Scientist: The target is a DUF4031 domain-containing protein from Pseudomonadota: MTVYVDRPRWRLGRMVMCHMAADSIPELHAMAEALGVRRWFQDKPGRPHYDISKATRARAVALGAREVSSRALIEALQRANK

The starting antibody Fv is: VH: QVQLQESGPGLVKPSETLSLTCTVSGFSLSNYAAHWVRQAPGKGLEWLGVISSEGDTFYNTPFTSRLTISVDTSKNQFSLKLSSVTAADTAVYYCARNDVLAITHWGQGTLVTVSS VL: EIVLTQSPDFQSVTPKEKVTITCRASQSVGRLLHWYQQKPDQSPKLLIKHASELHSGIPSRFSGSGSGTDFTLTINSLEAEDAATYYCQQTRLLLLTFGQGTKLEIK

Here is the predicted structure of the unmutated complex.
């Protein structure tokens, strides 16, 4: 029952991006609404998530997202698919 | 299990710096941000600011020039310093942790009185 | 800044009564509004998150509703232990703000 963010690792233009995932879709969307990124949901089978900038990540953590490794985030996504 | 405990002097003189520490247990500040909230006697709750494990801070607008929040993840502690205090800074100070937006855990609170 | 205005500021209530408290936001917060209870000399306690989701361990006589700018906390069949001050809080913008509080006292 939490929202996870991994480390920023890849570039999109001038921004460095990371992933945001959650234990449930409602929790994920609640955080995304607070961040103003709700419309950029990646609704991929087995991998529901948001791609967020480093600046947005800082706000997510301030709002209660848990900081994790990319490996731990992938494991959380795999648990959510069950 | 999750616990937050405020500590520091209960009396501070006007114009000096108010300094508090929050010690946490049952979770790691390397994984979660932490907040300071205060409440003047007989008044409502006032959010002061938040810090992440990486030291990113967000402060409430009236406090941006006087407030410093710091974190030491190795000690599971974070702190508040408020400079140039006046009687208006007399309040109960809470440390707190949110979990997916809402604040789910609060410290006991500590009263700090600003008086000559 | 998002200002939250609660109504009423104070209410004297009778046990078993239905009590309604409102919170109005100066701009839309969607469903990103939360309710806290604070009893005298205690820390606040989370009651309702995301407008209507009951927090774990909170009695079912508490409920929340609303979205956008208008929100309601309802206590069905008030109990004496519900005498407290109630605060709404928004997390739509990261300058978190609380309402001014609503104090409930038992007659």
């Amino acid at each position: 029952m939490t929202v996870y963010v991994d480390r920023p690792r890849w570039r999109l233009g001038r921004m460095v991006m990371c992933h945001m995932a959650a234990d449930s879709i409602p929790e994920l969307h609640a955080m995304a609404e607070a961040l103003g990124v709700r419309r950029w949901f990646q609704d991929k089978p087995g991998r529901p998530h948001y791609d967020i900038s480093k600046a947005t990540r800082a706000r997510a953590v301030a709002l209660g997202a848990r900081e994790v490794s990319s490996r731990a985030l992938i494991e959380a996504l795999q648990r959510a698919n069950k | 299990q999750v616990q937050l405990q405020e500590s520091g002097p209960g009396l501070v003189k006007p114009s000096e710096t108010l300094s508090l520490t929050c010690t946490v247990s049952g979770f790691s500040l390397s994984n979660y941000a932490a907040h300071w909230v205060r409440q003047a006697p007989g008044k409502g709750l006032e959010w002061l600011g938040v810090i992440s494990s990486e030291g990113d801070t967000f402060y409430n607008t009236p406090f941006t020039s006087r407030l410093t929040i710091s974190v030491d993840t190795s000690k599971n502690q974070f702190s508040l310093k408020l400079s140039s205090v006046t009687a208006a800074d007399t309040a109960v100070y809470y440390c707190a942790r949110n979990d997916v937006l809402a604040i789910t855990h609060w410290g006991q609170g500590t009263l700090v009185t600003v008086s000559s | 800044e998002i200002v939250l205005t609660q109504s009423p500021d104070f209410q004297s209530v009778t046990p078993k009564e239905k009590v309604t408290i409102t919170c109005r936001a100066s701009q839309s917060v969607g469903r990103l509004l939360h309710w806290y209870q604070q009893k005298p000399d205690q820390s606040p306690k989370l009651l309702i998150k995301h407008a209507s989701e009951l927090h774990s361990g909170i009695p079912s006589r508490f409920s929340g509703s609303g979205s956008g700018t208008d929100f309601t906390l309802t206590i069905n069949s008030l109990e004496a232990e519900d005498a407290a001050t109630y605060y709404c809080q928004q997390t739509r913008l990261l300058l978190l703000t609380f309402g001014q509080g609503t104090k409930l006292e038992i007659k």

Colleague: Every structure and outcome here is a computed prediction, and none is a laboratory measurement.

Scientist: Numbering each chain sequentially, how do you rate heavy Val100→Ala for binding?

Colleague: Beneficial, the predictions say. In CDR-H3, valine rests against target Thr2 and Val3, whereas alanine makes a backbone-to-backbone hydrogen bond with target Gly64. Heavy Asn98 also gains contact with that glycine, and heavy Asp99 bonds to target Thr2, though heavy Phe58 leaves target Ala58. The smaller side chain probably lets the loop settle closer. This design becomes the baseline.

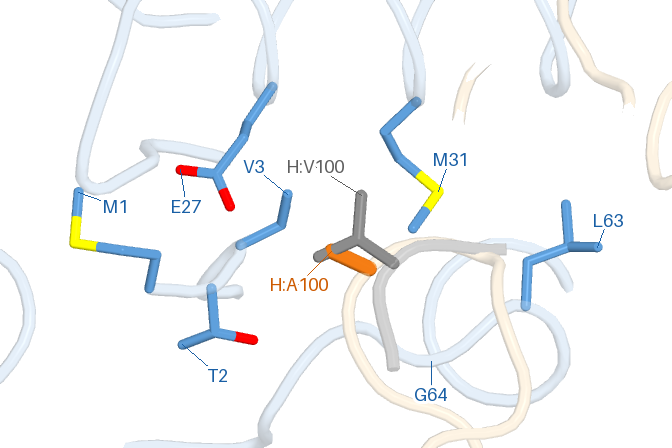
Heavy Val100→Ala near target Thr2, Val3 and Gly64, with the old side chain gray, the new one orange and target residues blue. Throughout, dashed lines are the polar contacts of just the one model drawn; the discussion ignores those that don't recur across predictions.

Scientist: Is the interaction likely to be reinforced by heavy Asn98→Lys?

Colleague: No, it is predicted to be undermined. This CDR-H3 asparagine hydrogen-bonds to the backbone of target Ala62 and Leu63, at a helix end. Lysine keeps only the bond to the leucine, and lies against it. Heavy Asp99 and Leu101 also lose their hydrogen bonds to the target, suggesting that the longer side chain displaces the loop.

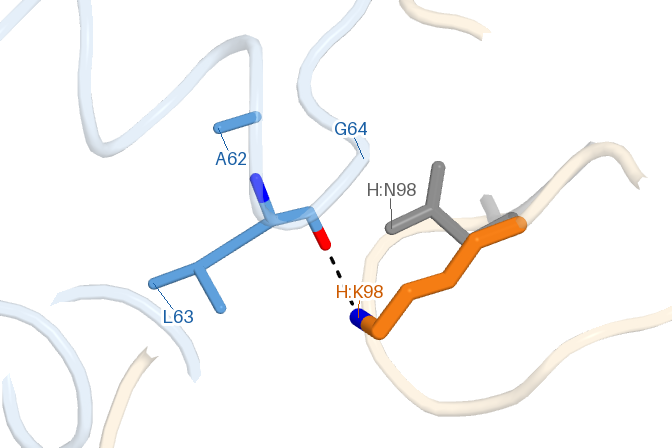
Heavy Asn98→Lys beside target Ala62, Leu63 and Gly64.

Scientist: Does light Arg92→Ile leave affinity intact?

Colleague: No, predicted affinity drops. The CDR-L3 arginine only grazes target Glu33 and Ala34, and isoleucine makes no lasting contact. Losing a positive charge near the glutamate may matter, since charges attract without close packing.

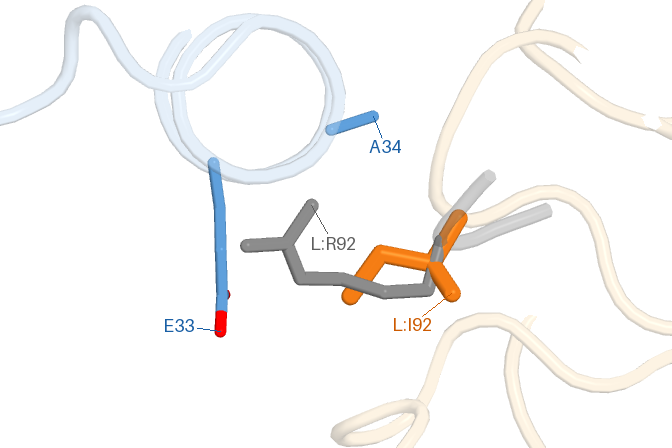
Light Arg92→Ile with target Glu33 and Ala34.

Scientist: Tighter or looser binding after light Leu94→Met?

Colleague: Much looser, as modelled. Leucine in CDR-L3 sits against target Ala62 and Leu63. Methionine keeps those contacts and adds target Arg59, so contacts alone don't explain the loss. Branched leucine may fit this helix surface better than a flexible chain.

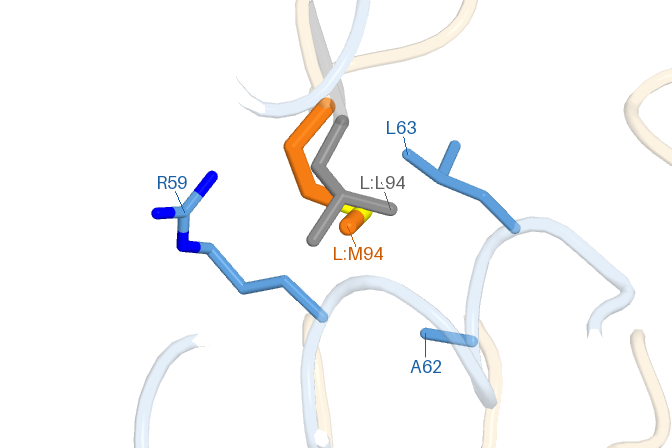
Light Leu94→Met beside target Arg59, Ala62 and Leu63.

Scientist: How would you rate heavy Glu54→Ser?

Colleague: Very harmful to predicted binding. The CDR-H2 glutamate forms a salt bridge with target Arg57, despite lying near the like-charged target Glu67. Serine removes both attraction and repulsion. Heavy Ser52 takes over from heavy Ala33 against target Val61, while heavy Asn31 and His35 lose bonds to the target backbone. The salt bridge may help position the neighbouring loops.

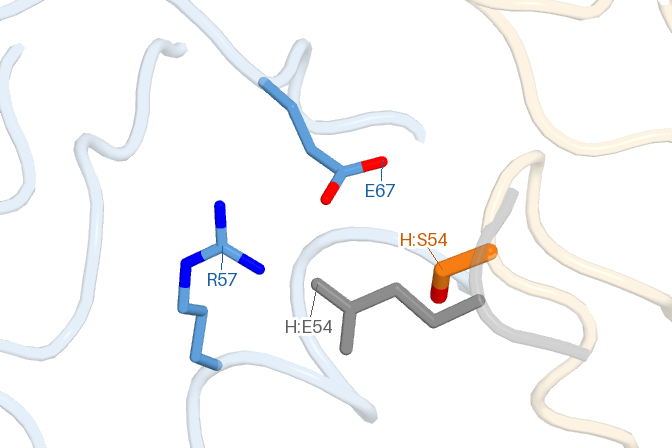
Heavy Glu54→Ser with target Arg57 and Glu67.

Scientist: Is light His50→Tyr likely to strengthen the interaction?

Colleague: No, it is expected to weaken it severely. Histidine in CDR-L2 touches target Ala30, and with tyrosine the antibody cannot be placed reliably. The larger ring may crowd the helix, but there is no trustworthy structure to confirm that.

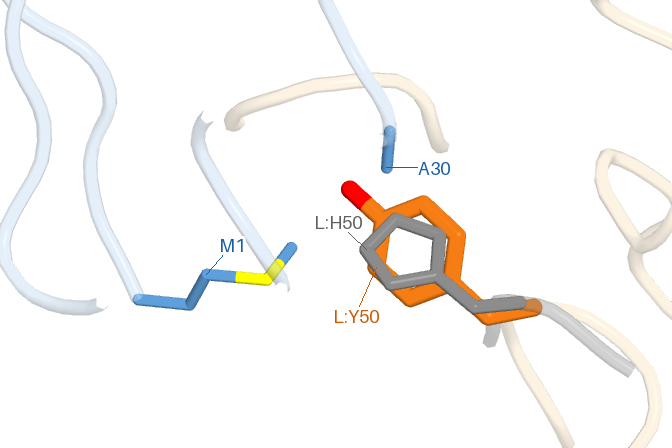
Light His50→Tyr with target Met1 and Ala30.

Scientist: Is affinity unchanged by heavy Tyr32→Trp?

Colleague: No, computed affinity actually increases. Either CDR-H1 ring lies against target Arg66, and tryptophan's broader face plausibly suits the arginine's flat, charged group better. Heavy Asp56 also gains contact with target Ala58. This replacement joins heavy Ala100 in the baseline.

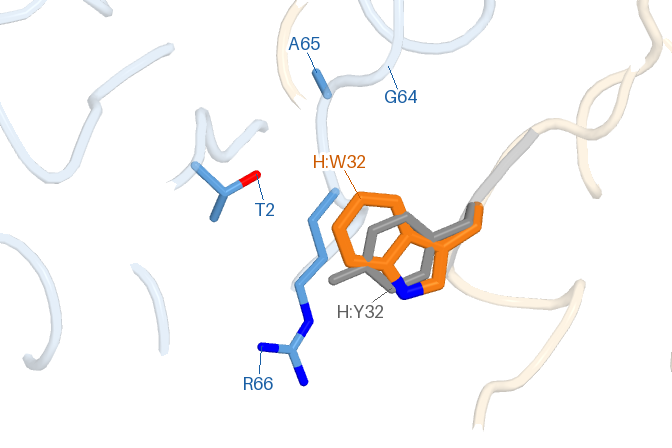
Heavy Tyr32→Trp near target Gly64, Ala65 and Arg66.

Scientist: Tighter or looser with heavy Asp56→Tyr?

Colleague: Neither, really, in the predictions. Both side chains meet target Ala58 from CDR-H2, and the ring finds no additional partner. The position appears tolerant, and the baseline keeps aspartate.

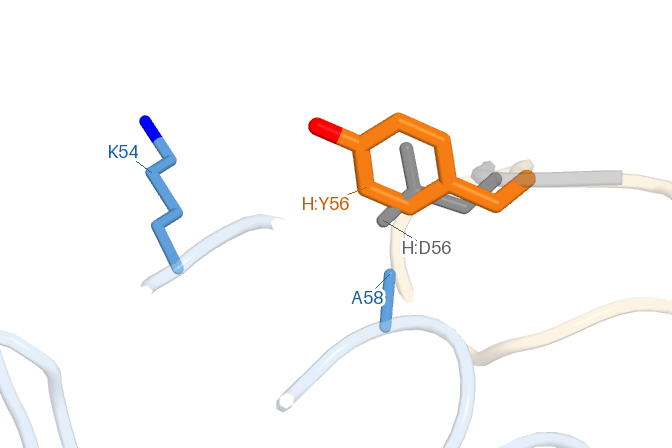
Heavy Asp56→Tyr with target Lys54 and Ala58.

Scientist: What is your rating of heavy Trp32→Gln?

Colleague: Harmful to modelled binding. Glutamine still reaches target Arg66, but heavy Asn98 loses its packing against target Gly64. As tryptophan outperforms both tyrosine and glutamine, a broad aromatic surface seems to matter more than simply touching the arginine.

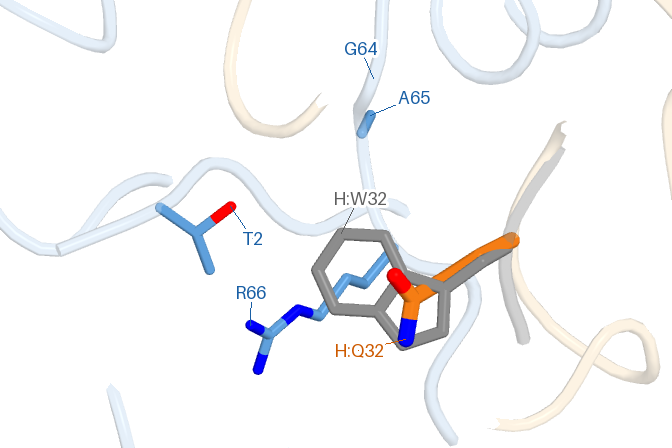
Heavy Trp32→Gln near target Gly64, Ala65 and Arg66.

Scientist: Would light Leu32→Val reinforce the interaction?

Colleague: No, the prediction is weaker binding. Leucine in CDR-L1 covers target Ala30, Glu33 and Ala34, which valine merely brushes. Valine is also hydrophobic, but apparently too short to span the gap to this helix.

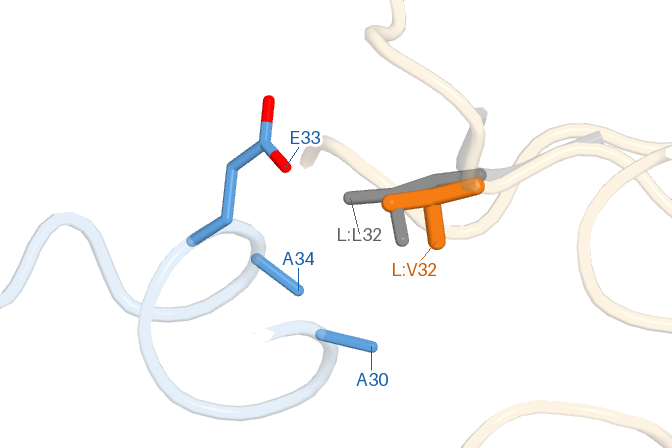
Light Leu32→Val beside target Ala30, Glu33 and Ala34.

Scientist: Does heavy Asn98→Ser preserve affinity?

Colleague: No, expected affinity falls sharply. Serine only skims target Ala62, Leu63 and Gly64, without asparagine's hydrogen bonds, and heavy Asp56 leaves target Ala58. With longer lysine also faring worse, the site seems to need the reach and geometry of asparagine's amide.

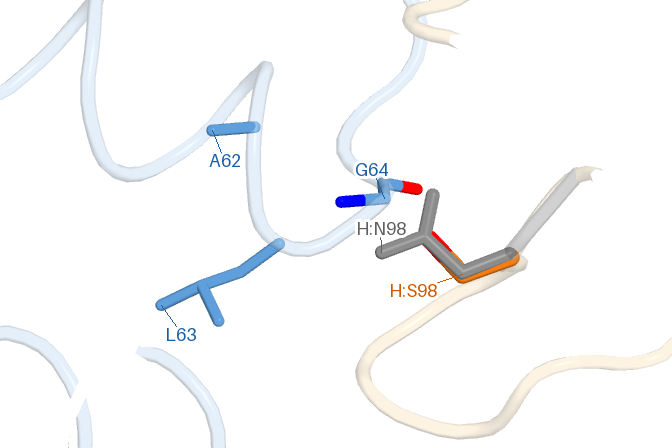
Heavy Asn98→Ser with target Ala62, Leu63 and Gly64.

Scientist: Is binding tighter or looser after heavy Ala33→Val?

Colleague: Far looser, by prediction. This CDR-H1 alanine nestles against target Val61, and the replacement yields no dependable arrangement of the complex. There may be room for a methyl group and little more.

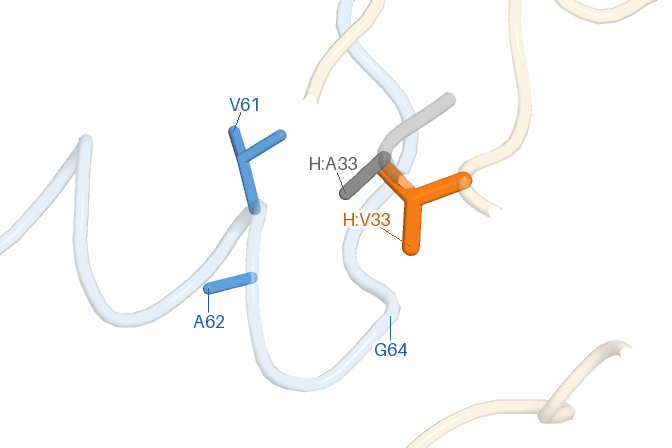
Heavy Ala33→Val near target Val61, Ala62 and Gly64.

Scientist: How does heavy Ala100→Pro rate?

Colleague: Strongly harmful to computed binding. Proline touches target Val3 but loses the backbone hydrogen bond with target Gly64, plausibly because it has no amide hydrogen and restricts the loop. Heavy Asn98 gains packing against target Leu63 and a bond to that glycine, without making up the loss. The original valine likewise touches target Val3, lacks the backbone bond and trails alanine.

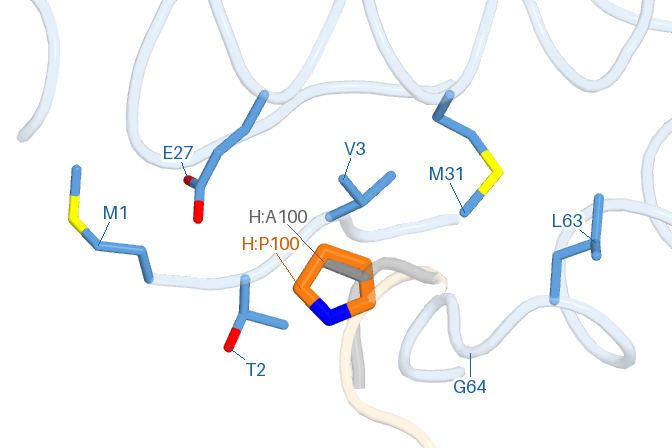
Heavy Ala100→Pro with target Val3, Leu63 and Gly64.

Scientist: Should we expect heavy Ala33→Phe to reinforce the interaction?

Colleague: No, it is predicted to undermine it badly. In place of alanine's contact with target Val61, there is again no credible bound structure. Valine and phenylalanine differ in shape but both add bulk, which supports the idea of a cramped site.

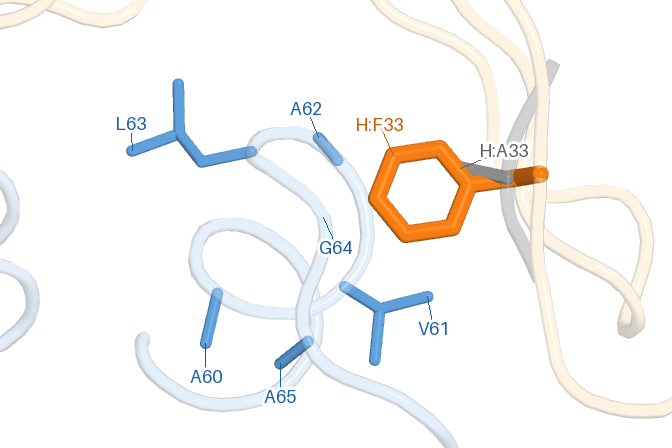
Heavy Ala33→Phe near target Val61, Ala62 and Ala65.

Scientist: Does affinity stay intact with heavy Asn31→Leu?

Colleague: No, modelled affinity drops steeply. The backbone-to-backbone bond from CDR-H1 to target Glu67 survives, but asparagine's side-chain bond to that residue's backbone disappears. Leucine instead leans on target Arg66 and Glu67, and heavy Asp56 loses target Ala58. Hydrophobic contact seems a poor substitute for a hydrogen bond on this charged loop.

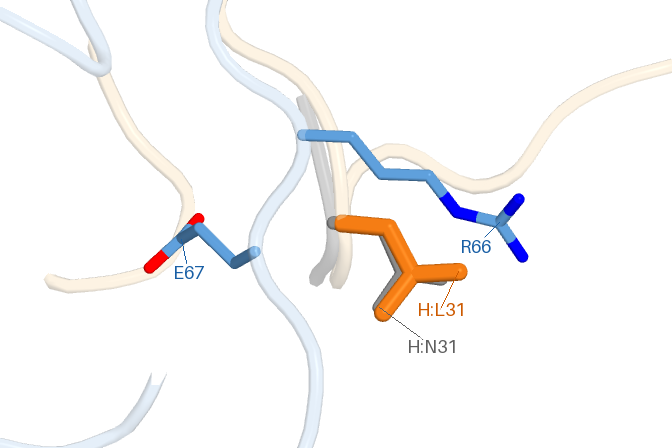
Heavy Asn31→Leu beside target Arg66 and Glu67.

Scientist: Which design comes out best overall?

Colleague: The one carrying heavy Tyr32→Trp/Val100→Ala. Its predicted binding is far better than the starting design's, with moderate confidence in the interface. Its sequence is: VH: QVQLQESGPGLVKPSETLSLTCTVSGFSLSNWAAHWVRQAPGKGLEWLGVISSEGDTFYNTPFTSRLTISVDTSKNQFSLKLSSVTAADTAVYYCARNDALAITHWGQGTLVTVSS VL: EIVLTQSPDFQSVTPKEKVTITCRASQSVGRLLHWYQQKPDQSPKLLIKHASELHSGIPSRFSGSGSGTDFTLTINSLEAEDAATYYCQQTRLLLLTFGQGTKLEIK

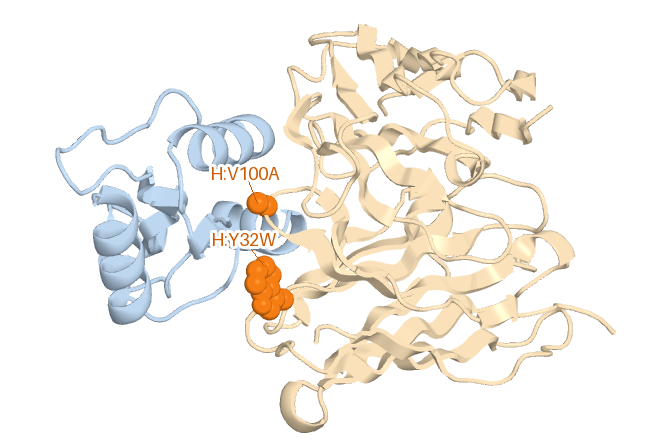
The whole final complex, with the target pale blue, the binder pale orange and heavy Tyr32→Trp/Val100→Ala as orange spheres.

Scientist: So what does this target want from a binder?

Colleague: The predictions favor hydrogen bonds to its backbone between target Ala62 and Glu67, supplied by side chains such as heavy Asn31 and Asn98 and by the backbone of heavy Ala100 and Leu101. They favor small side chains at heavy Ala33 and Ala100, a broad aromatic ring at heavy Trp32 against target Arg66, and the hydrophobic reach of light Leu32 and Leu94 against the helices.

They also support keeping heavy Glu54, although its salt bridge is not evident in the final model, along with light Arg92 and His50. Heavy Asp56 can accept tyrosine. The replacements to avoid are those that add bulk at heavy Ala33 or light His50, put proline at heavy position 100, or give up a well-placed hydrogen bond for extra hydrophobic contact.